# Nanobody mutations against an archaeal aspartate carbamoyltransferase regulatory chain

The residue that stands out at this site is a lysine on a target strand, where the nanobody's framework, CDR2 and CDR3 converge. It belongs to the regulatory chain of an archaeal aspartate carbamoyltransferase. All structures and binding outcomes here are computed predictions, not measurements.

Target sequence: MGAEKIRIVKIHDGTVIDHIRAGKALEVLKILGITGEDGNIVTLAMNITSSKIGKKDIVKVEHRFLEVEEVARIALVAPEATINLIEDFKLIKKTRVELPETITDIFRCPNQRCVTNKEREPIHSKYEVVSHTPVKLKCLYCWTIVEEQDIISQFTS

Starting nanobody: QLQLQESGPGLVKPSETLSLTCTVSGGSKSISKYTWSWIRQPPGKGLEWIGHILSSILTAWNPSLENRVTISVDTSKNQFSLKLSSVTAADTAVYYCARTSSKPRSGLDIEYRGQGTLVTVSS

Here is the predicted structure of the unmutated complex.
């Protein structure tokens, strides 16, 4: 009597986002604008046991290749994630996040009065990472705390 | 005008770590806004993408180099660096730093490249 093993289908071409903290896969899809209407095969596995992070989610999107900006957005809301590019069933690029103590120029400060948001001669935005799980940033010019939802909103509207 | 210059030792002993720094000058935008890559050309072979870093937070690398690649950025000096650990003679090559396209499927879509520096791995 053998237990039948459910196998997640290998992808020929596309992107595998692994090591998403459990419960975050749907936020990842939202950031990518994946609704299921695009015709791409999307596979979600949720609440999988992970030796690295305890419990994880996995997203596989066939024939979708993420732009660097999309990868950066995912990394800031799912900083433990590993993003793998597959071509011809072969891993061709592996991407890892390492959050530095400071981050420059990725996001506009949500405080519209911040000096970094001036229309003329804007100063480059700069943030201190003050939390990793969840990711929280402190603007080094106006001290506004930037949270996950502030990050997401800049890329969804 | 954007300029990239590689620097570091030209000779590295086997099993040690190859360490190179790229100094970026002449651009009007922050180094952390672009994709910065390391590429090499072994003798008699074509270009091989080593890896890149974007925004000081995303490191991507050629999986054939396994866990030997570390790429980092020093924004205060407008520099980015490569460390390649546990080198062998197979790592002898001309090493280039580059600004490359942000396209997800290409590590060799070069926008700007340094002049290259030969690194020889020999005892």

Numbering is sequential along each chain, not an antibody scheme. That lysine is target Lys93. Beside it, the binder's CDR2 pairs backbone to backbone with target Lys94, Arg96 and Glu98. The starting nanobody is our first lead.

## Round 1: R105Y

In the prediction, R105Y seems inconsequential for binding. Binder Arg105, in CDR3, rests against target Phe65 and forms a salt bridge with Glu87. Tyrosine trades those for packing on target Leu85 and Lys93, which may offset the loss. The current lead keeps arginine.

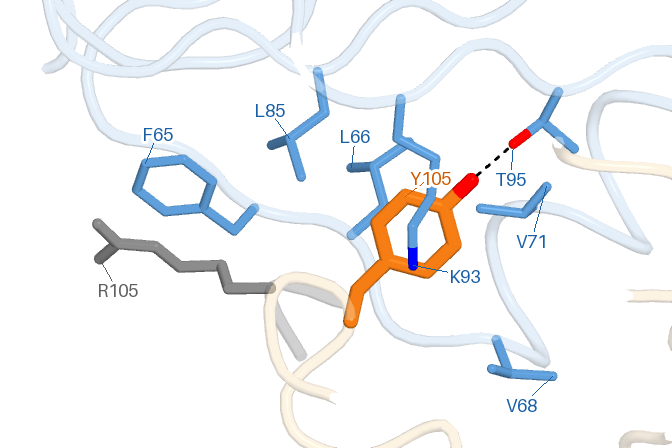
R105Y near target Phe65, Leu85 and Lys93, with the old side chain gray, the new one orange and target residues blue. The close-ups each come from a single predicted structure, whose polar contacts are dashed; some don't hold up in repeat predictions, and the text doesn't count them.

## Round 2: R105G

Relative to the current lead, R105G is predicted to disfavor complex formation. No reliable pose emerges, but glycine presumably surrenders the contacts with target Phe65 and Glu87 while offering nothing in return.

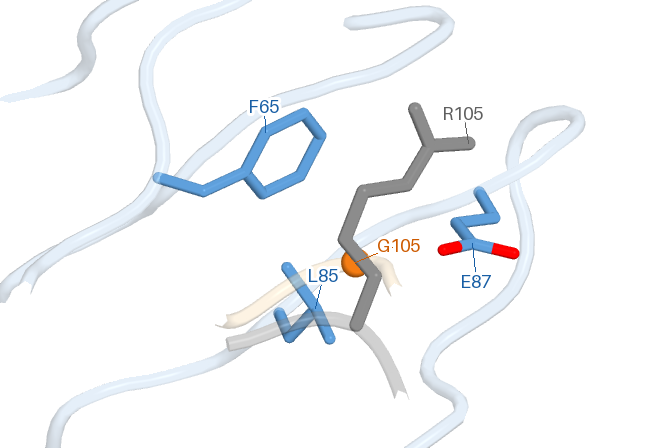
R105G with target Phe65, Leu85 and Glu87.

## Round 3: T59D

Predicted affinity with T59D is compromised. Binder Thr59, in CDR2, makes a backbone hydrogen bond with target Arg96, while aspartate's placement is uncertain. A negative charge near arginine looks attractive, but aspartate is a poor strand former and might also repel target Glu98.

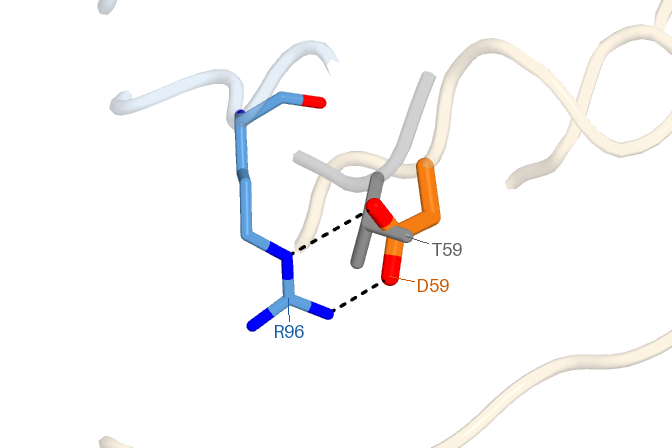
T59D beside target Arg96.

## Round 4: A60Y

The way I read the prediction, A60Y is a loss for binding. The small CDR2 residue Ala60 tucks against target Lys93 and Thr95. The mutant has no convincing docked arrangement, and I suspect the ring lacks room.

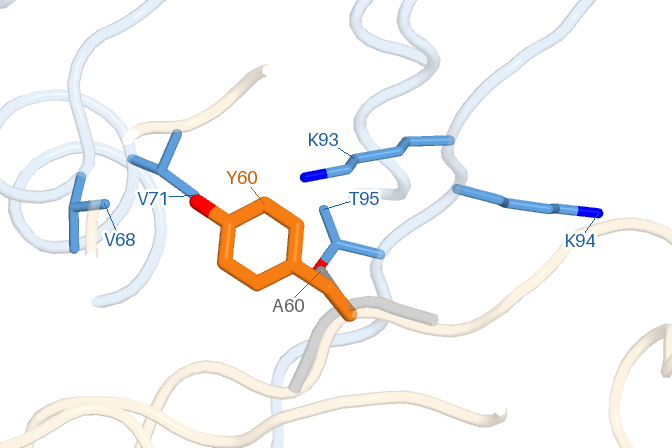
A60Y among target Val68, Val71, Lys93 and Thr95.

## Round 5: I57V

Modelled in the current lead, I57V seems unfavorable to binding. Binder Ile57, in CDR2, touches target Leu76, Pro100 and Ile103 while its backbone bonds to Glu98. Valine gives no dependable pose. Being a carbon smaller, it may underfill this hydrophobic patch.

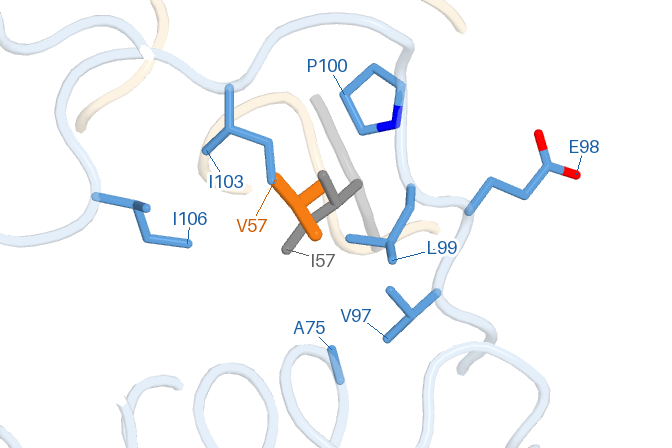
I57V with target Glu98, Pro100 and Ile103.

## Round 6: I57L

Relative to the current lead, I57L is predicted to favor complex formation. Leucine keeps the contact with target Leu76 and the Glu98 backbone bond, exchanging Pro100 and Ile103 for Val97, Leu99 and Ile106. Since the two residues are isomers, shape is the likely explanation. I57L is carried forward.

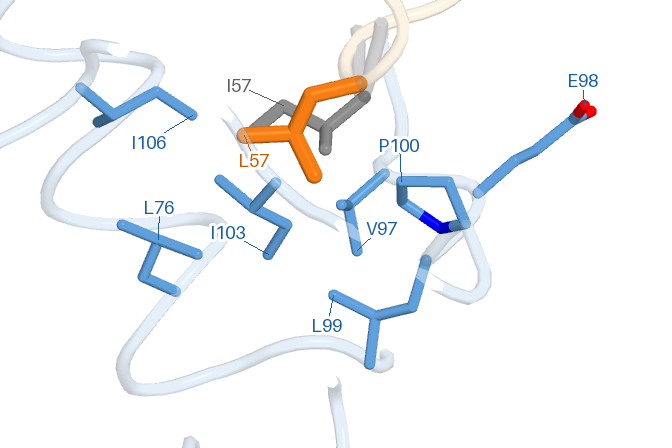
I57L among target Leu76, Val97, Leu99 and Ile106.

## Round 7: A60Y

Computed affinity for A60Y, now alongside Leu57, is severely compromised. Binder Ala60 still sits against target Lys93 and Thr95 in the current lead, and the tyrosine variant again cannot be placed reliably. Crowding remains my best guess.

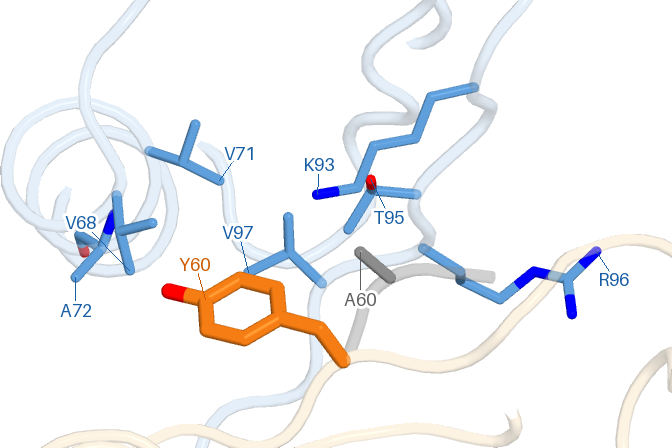
A60Y near target Val71, Lys93 and Thr95.

## Round 8: R105F

I read R105F as a large predicted loss for binding. Here binder Arg105 touches target Phe65 and Leu85 and pairs with Glu87. Phenylalanine cannot make that salt bridge, and its pose is unresolved. Tyrosine's hydroxyl may explain why that ring is tolerated, but round 1 uses a different lead, so the comparison is imperfect.

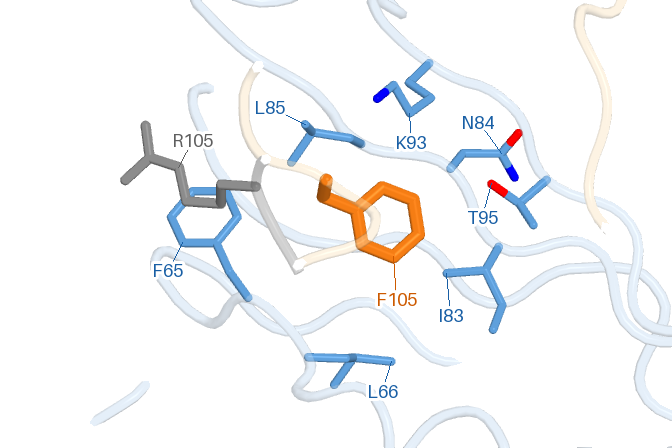
R105F with target Phe65, Leu85 and Lys93.

## Round 9: R105S

Placed in the current lead, R105S seems strongly unfavorable to predicted binding. There is no trustworthy pose to inspect. Serine is probably too short to replace arginine against target Phe65 and Glu87, which suggests that polarity alone is insufficient.

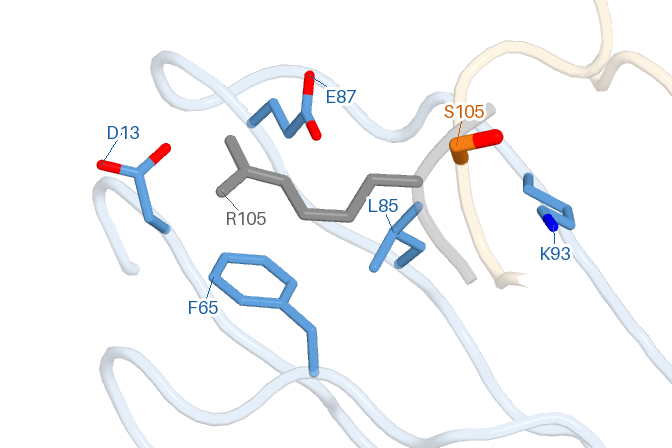
R105S overlaid on the earlier design's pose, with target Phe65, Leu85 and Glu87.

## Round 10: P104R

Compared with the current lead, P104R is expected to disfavor complex formation. Binder Pro104, in CDR3, lies against target Phe65, Leu66 and Glu67. The arginine variant's position is uncertain, but a long, flexible side chain plausibly sacrifices proline's compact fit and its restraint on the loop.

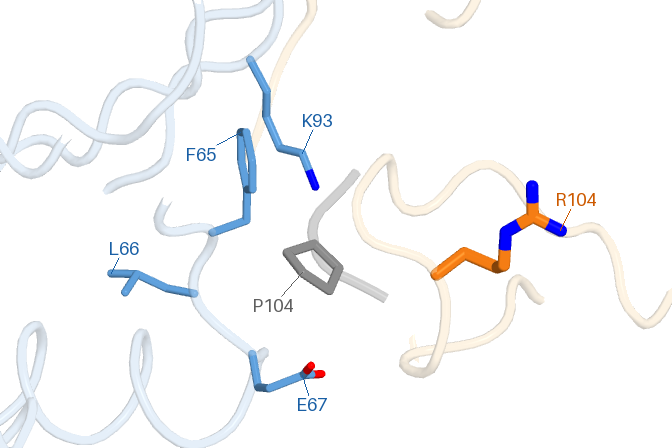
P104R overlaid on the earlier design's pose, with target Phe65, Leu66, Glu67 and Lys93.

## Round 11: P104L

Modelled affinity with P104L is compromised. Leucine leaves proline's partners for target Val68, Leu85 and Lys93, with a backbone hydrogen bond to that lysine. Binder Leu58 gains contact with target Val68, but binder Leu57, Pro63 and Ser102 lose target Val97, Lys94 and Val68, respectively. Replacing proline appears to disturb packing well beyond CDR3.

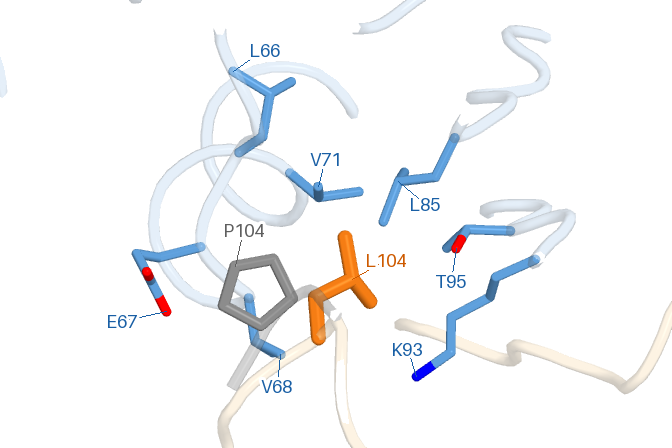
P104L near target Val68, Leu85 and Lys93.

## Round 12: T59N

The way I see it, T59N is a predicted gain for binding. Asparagine keeps the backbone bond to target Arg96. Nearby, binder Leu57 picks up target Ala72 and loses Leu76, and both binder Leu57 and Leu58 let go of target Val97.

These shifts do not clearly explain the gain. Given aspartate's result, a neutral amide may simply be a better neighbor for target Glu98. T59N joins I57L in the current lead.

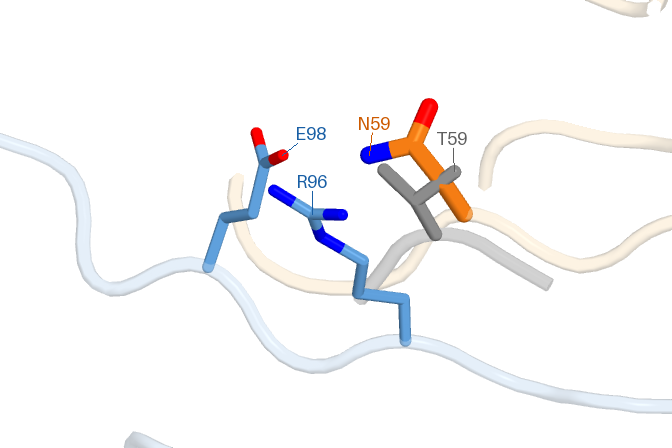
T59N beside target Arg96 and Glu98.

## Round 13: L54Y

Modelled in the current lead, L54Y seems highly favorable to binding. Binder Leu54, in CDR2, touches Val68 on the target helix, and tyrosine extends that contact to Ala72. Binder Ser102 also gains hydrogen bonds to target Glu69 and the Val68 backbone, while framework Pro63 loses target Lys94. The broader ring may help seat both CDRs against the helix. L54Y is kept.

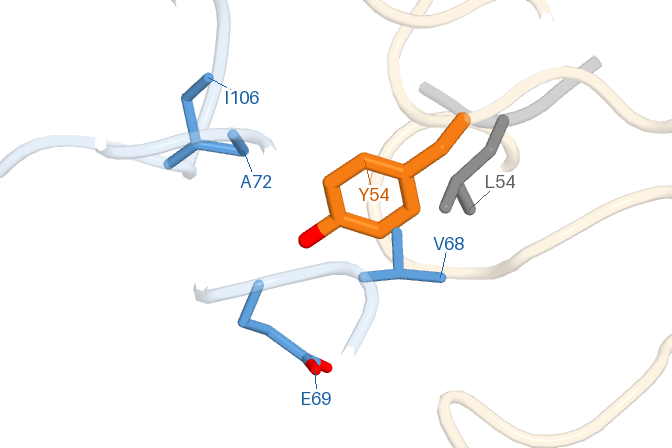
L54Y with target Val68, Glu69 and Ala72.

## Round 14: S102T

Relative to the current lead, S102T is predicted to leave complex formation essentially unaffected. At this CDR3 position, threonine preserves serine's packing and backbone bond with target Val68. The hydrogen bond to target Glu69 becomes a packing contact, apparently an even trade. Serine stays.

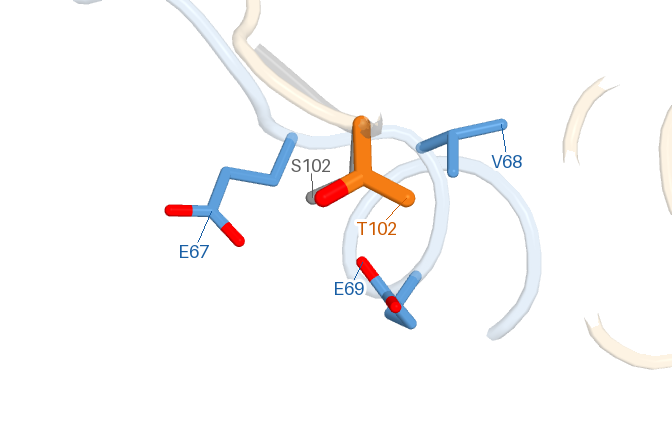
S102T beside target Glu67, Val68 and Glu69.

## Round 15: S32N

Expected affinity with S32N is about unaltered. Binder Ser32, in CDR1, only grazes target Thr104 and Asp105 in the current lead, and asparagine makes no lasting contact. There seems little to lose at this edge, and the lead is unchanged.

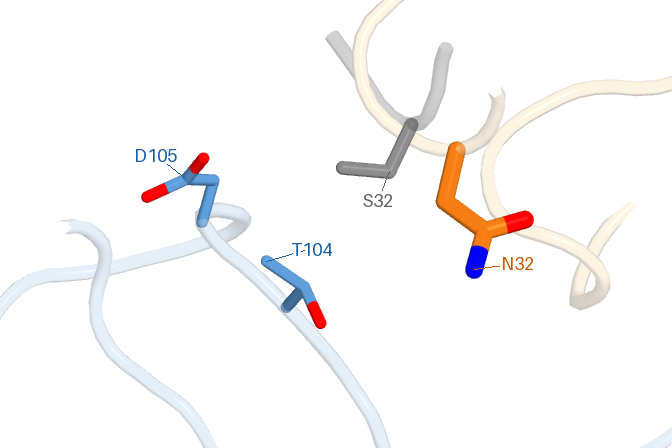
S32N near target Thr104 and Asp105.

## Round 16: S102E

As I read the prediction, S102E is a loss for binding. Glutamate still touches target Val68 and forms a salt bridge with Lys93, but serine's hydrogen bonds to Val68 and Glu69 disappear. Binder Tyr54 also loses target Ala72, and binder Pro104 loses its bond to target Lys93.

New contacts do appear, from binder Pro63, Arg105 and Ser106 to target Lys94, Asp13 and Glu87, respectively. I infer that they cannot make up for the looser hold on the helix, and the lead keeps serine.

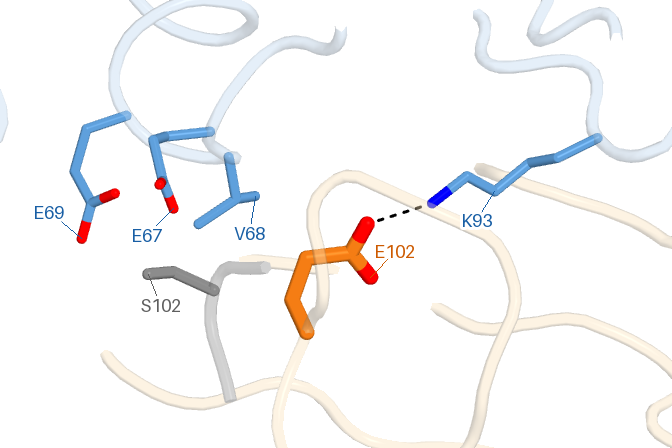
S102E with target Val68, Glu69 and Lys93.

## What this target wants

The best design overall is L54Y+I57L+T59N, predicted to bind far better than the start.

Final sequence: QLQLQESGPGLVKPSETLSLTCTVSGGSKSISKYTWSWIRQPPGKGLEWIGHIYSSLLNAWNPSLENRVTISVDTSKNQFSLKLSSVTAADTAVYYCARTSSKPRSGLDIEYRGQGTLVTVSS

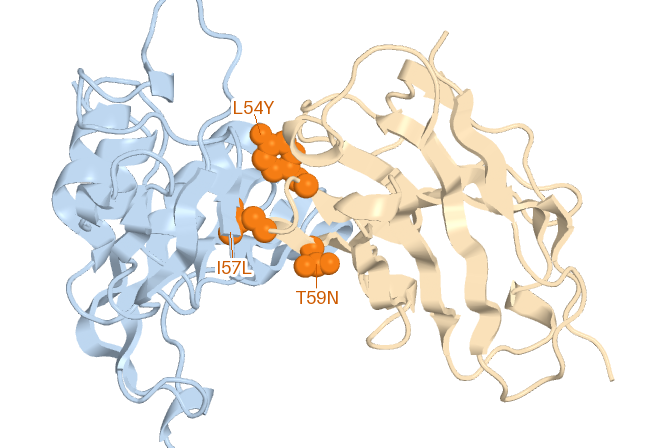
The final complex, with the target pale blue, the binder pale orange and the side chains of L54Y+I57L+T59N as orange spheres.

The predictions favor a CDR2 that pairs with the target strand, with binder Leu57, Asn59 and Trp61 bonding to the backbone of target Glu98, Arg96 and Lys94. They prefer tyrosine at binder position 54, over target Val68 and Ala72, and leucine at 57, in the hydrophobic patch around target Leu99. Position 59 does best with neutral asparagine, which also hydrogen bonds to target Glu98 in the final model, while 60 is best left small.

In CDR3, they favor serine or threonine at 102 against the helix, proline at 104, and arginine at 105 facing target Phe65 and Glu87. Tyrosine at 105 is tolerated in the starting design.

For predicted binding, avoid acidic residues at binder positions 59 and 102, valine at 57, a bulky ring at 60, arginine or leucine at 104, and glycine, serine or phenylalanine at 105.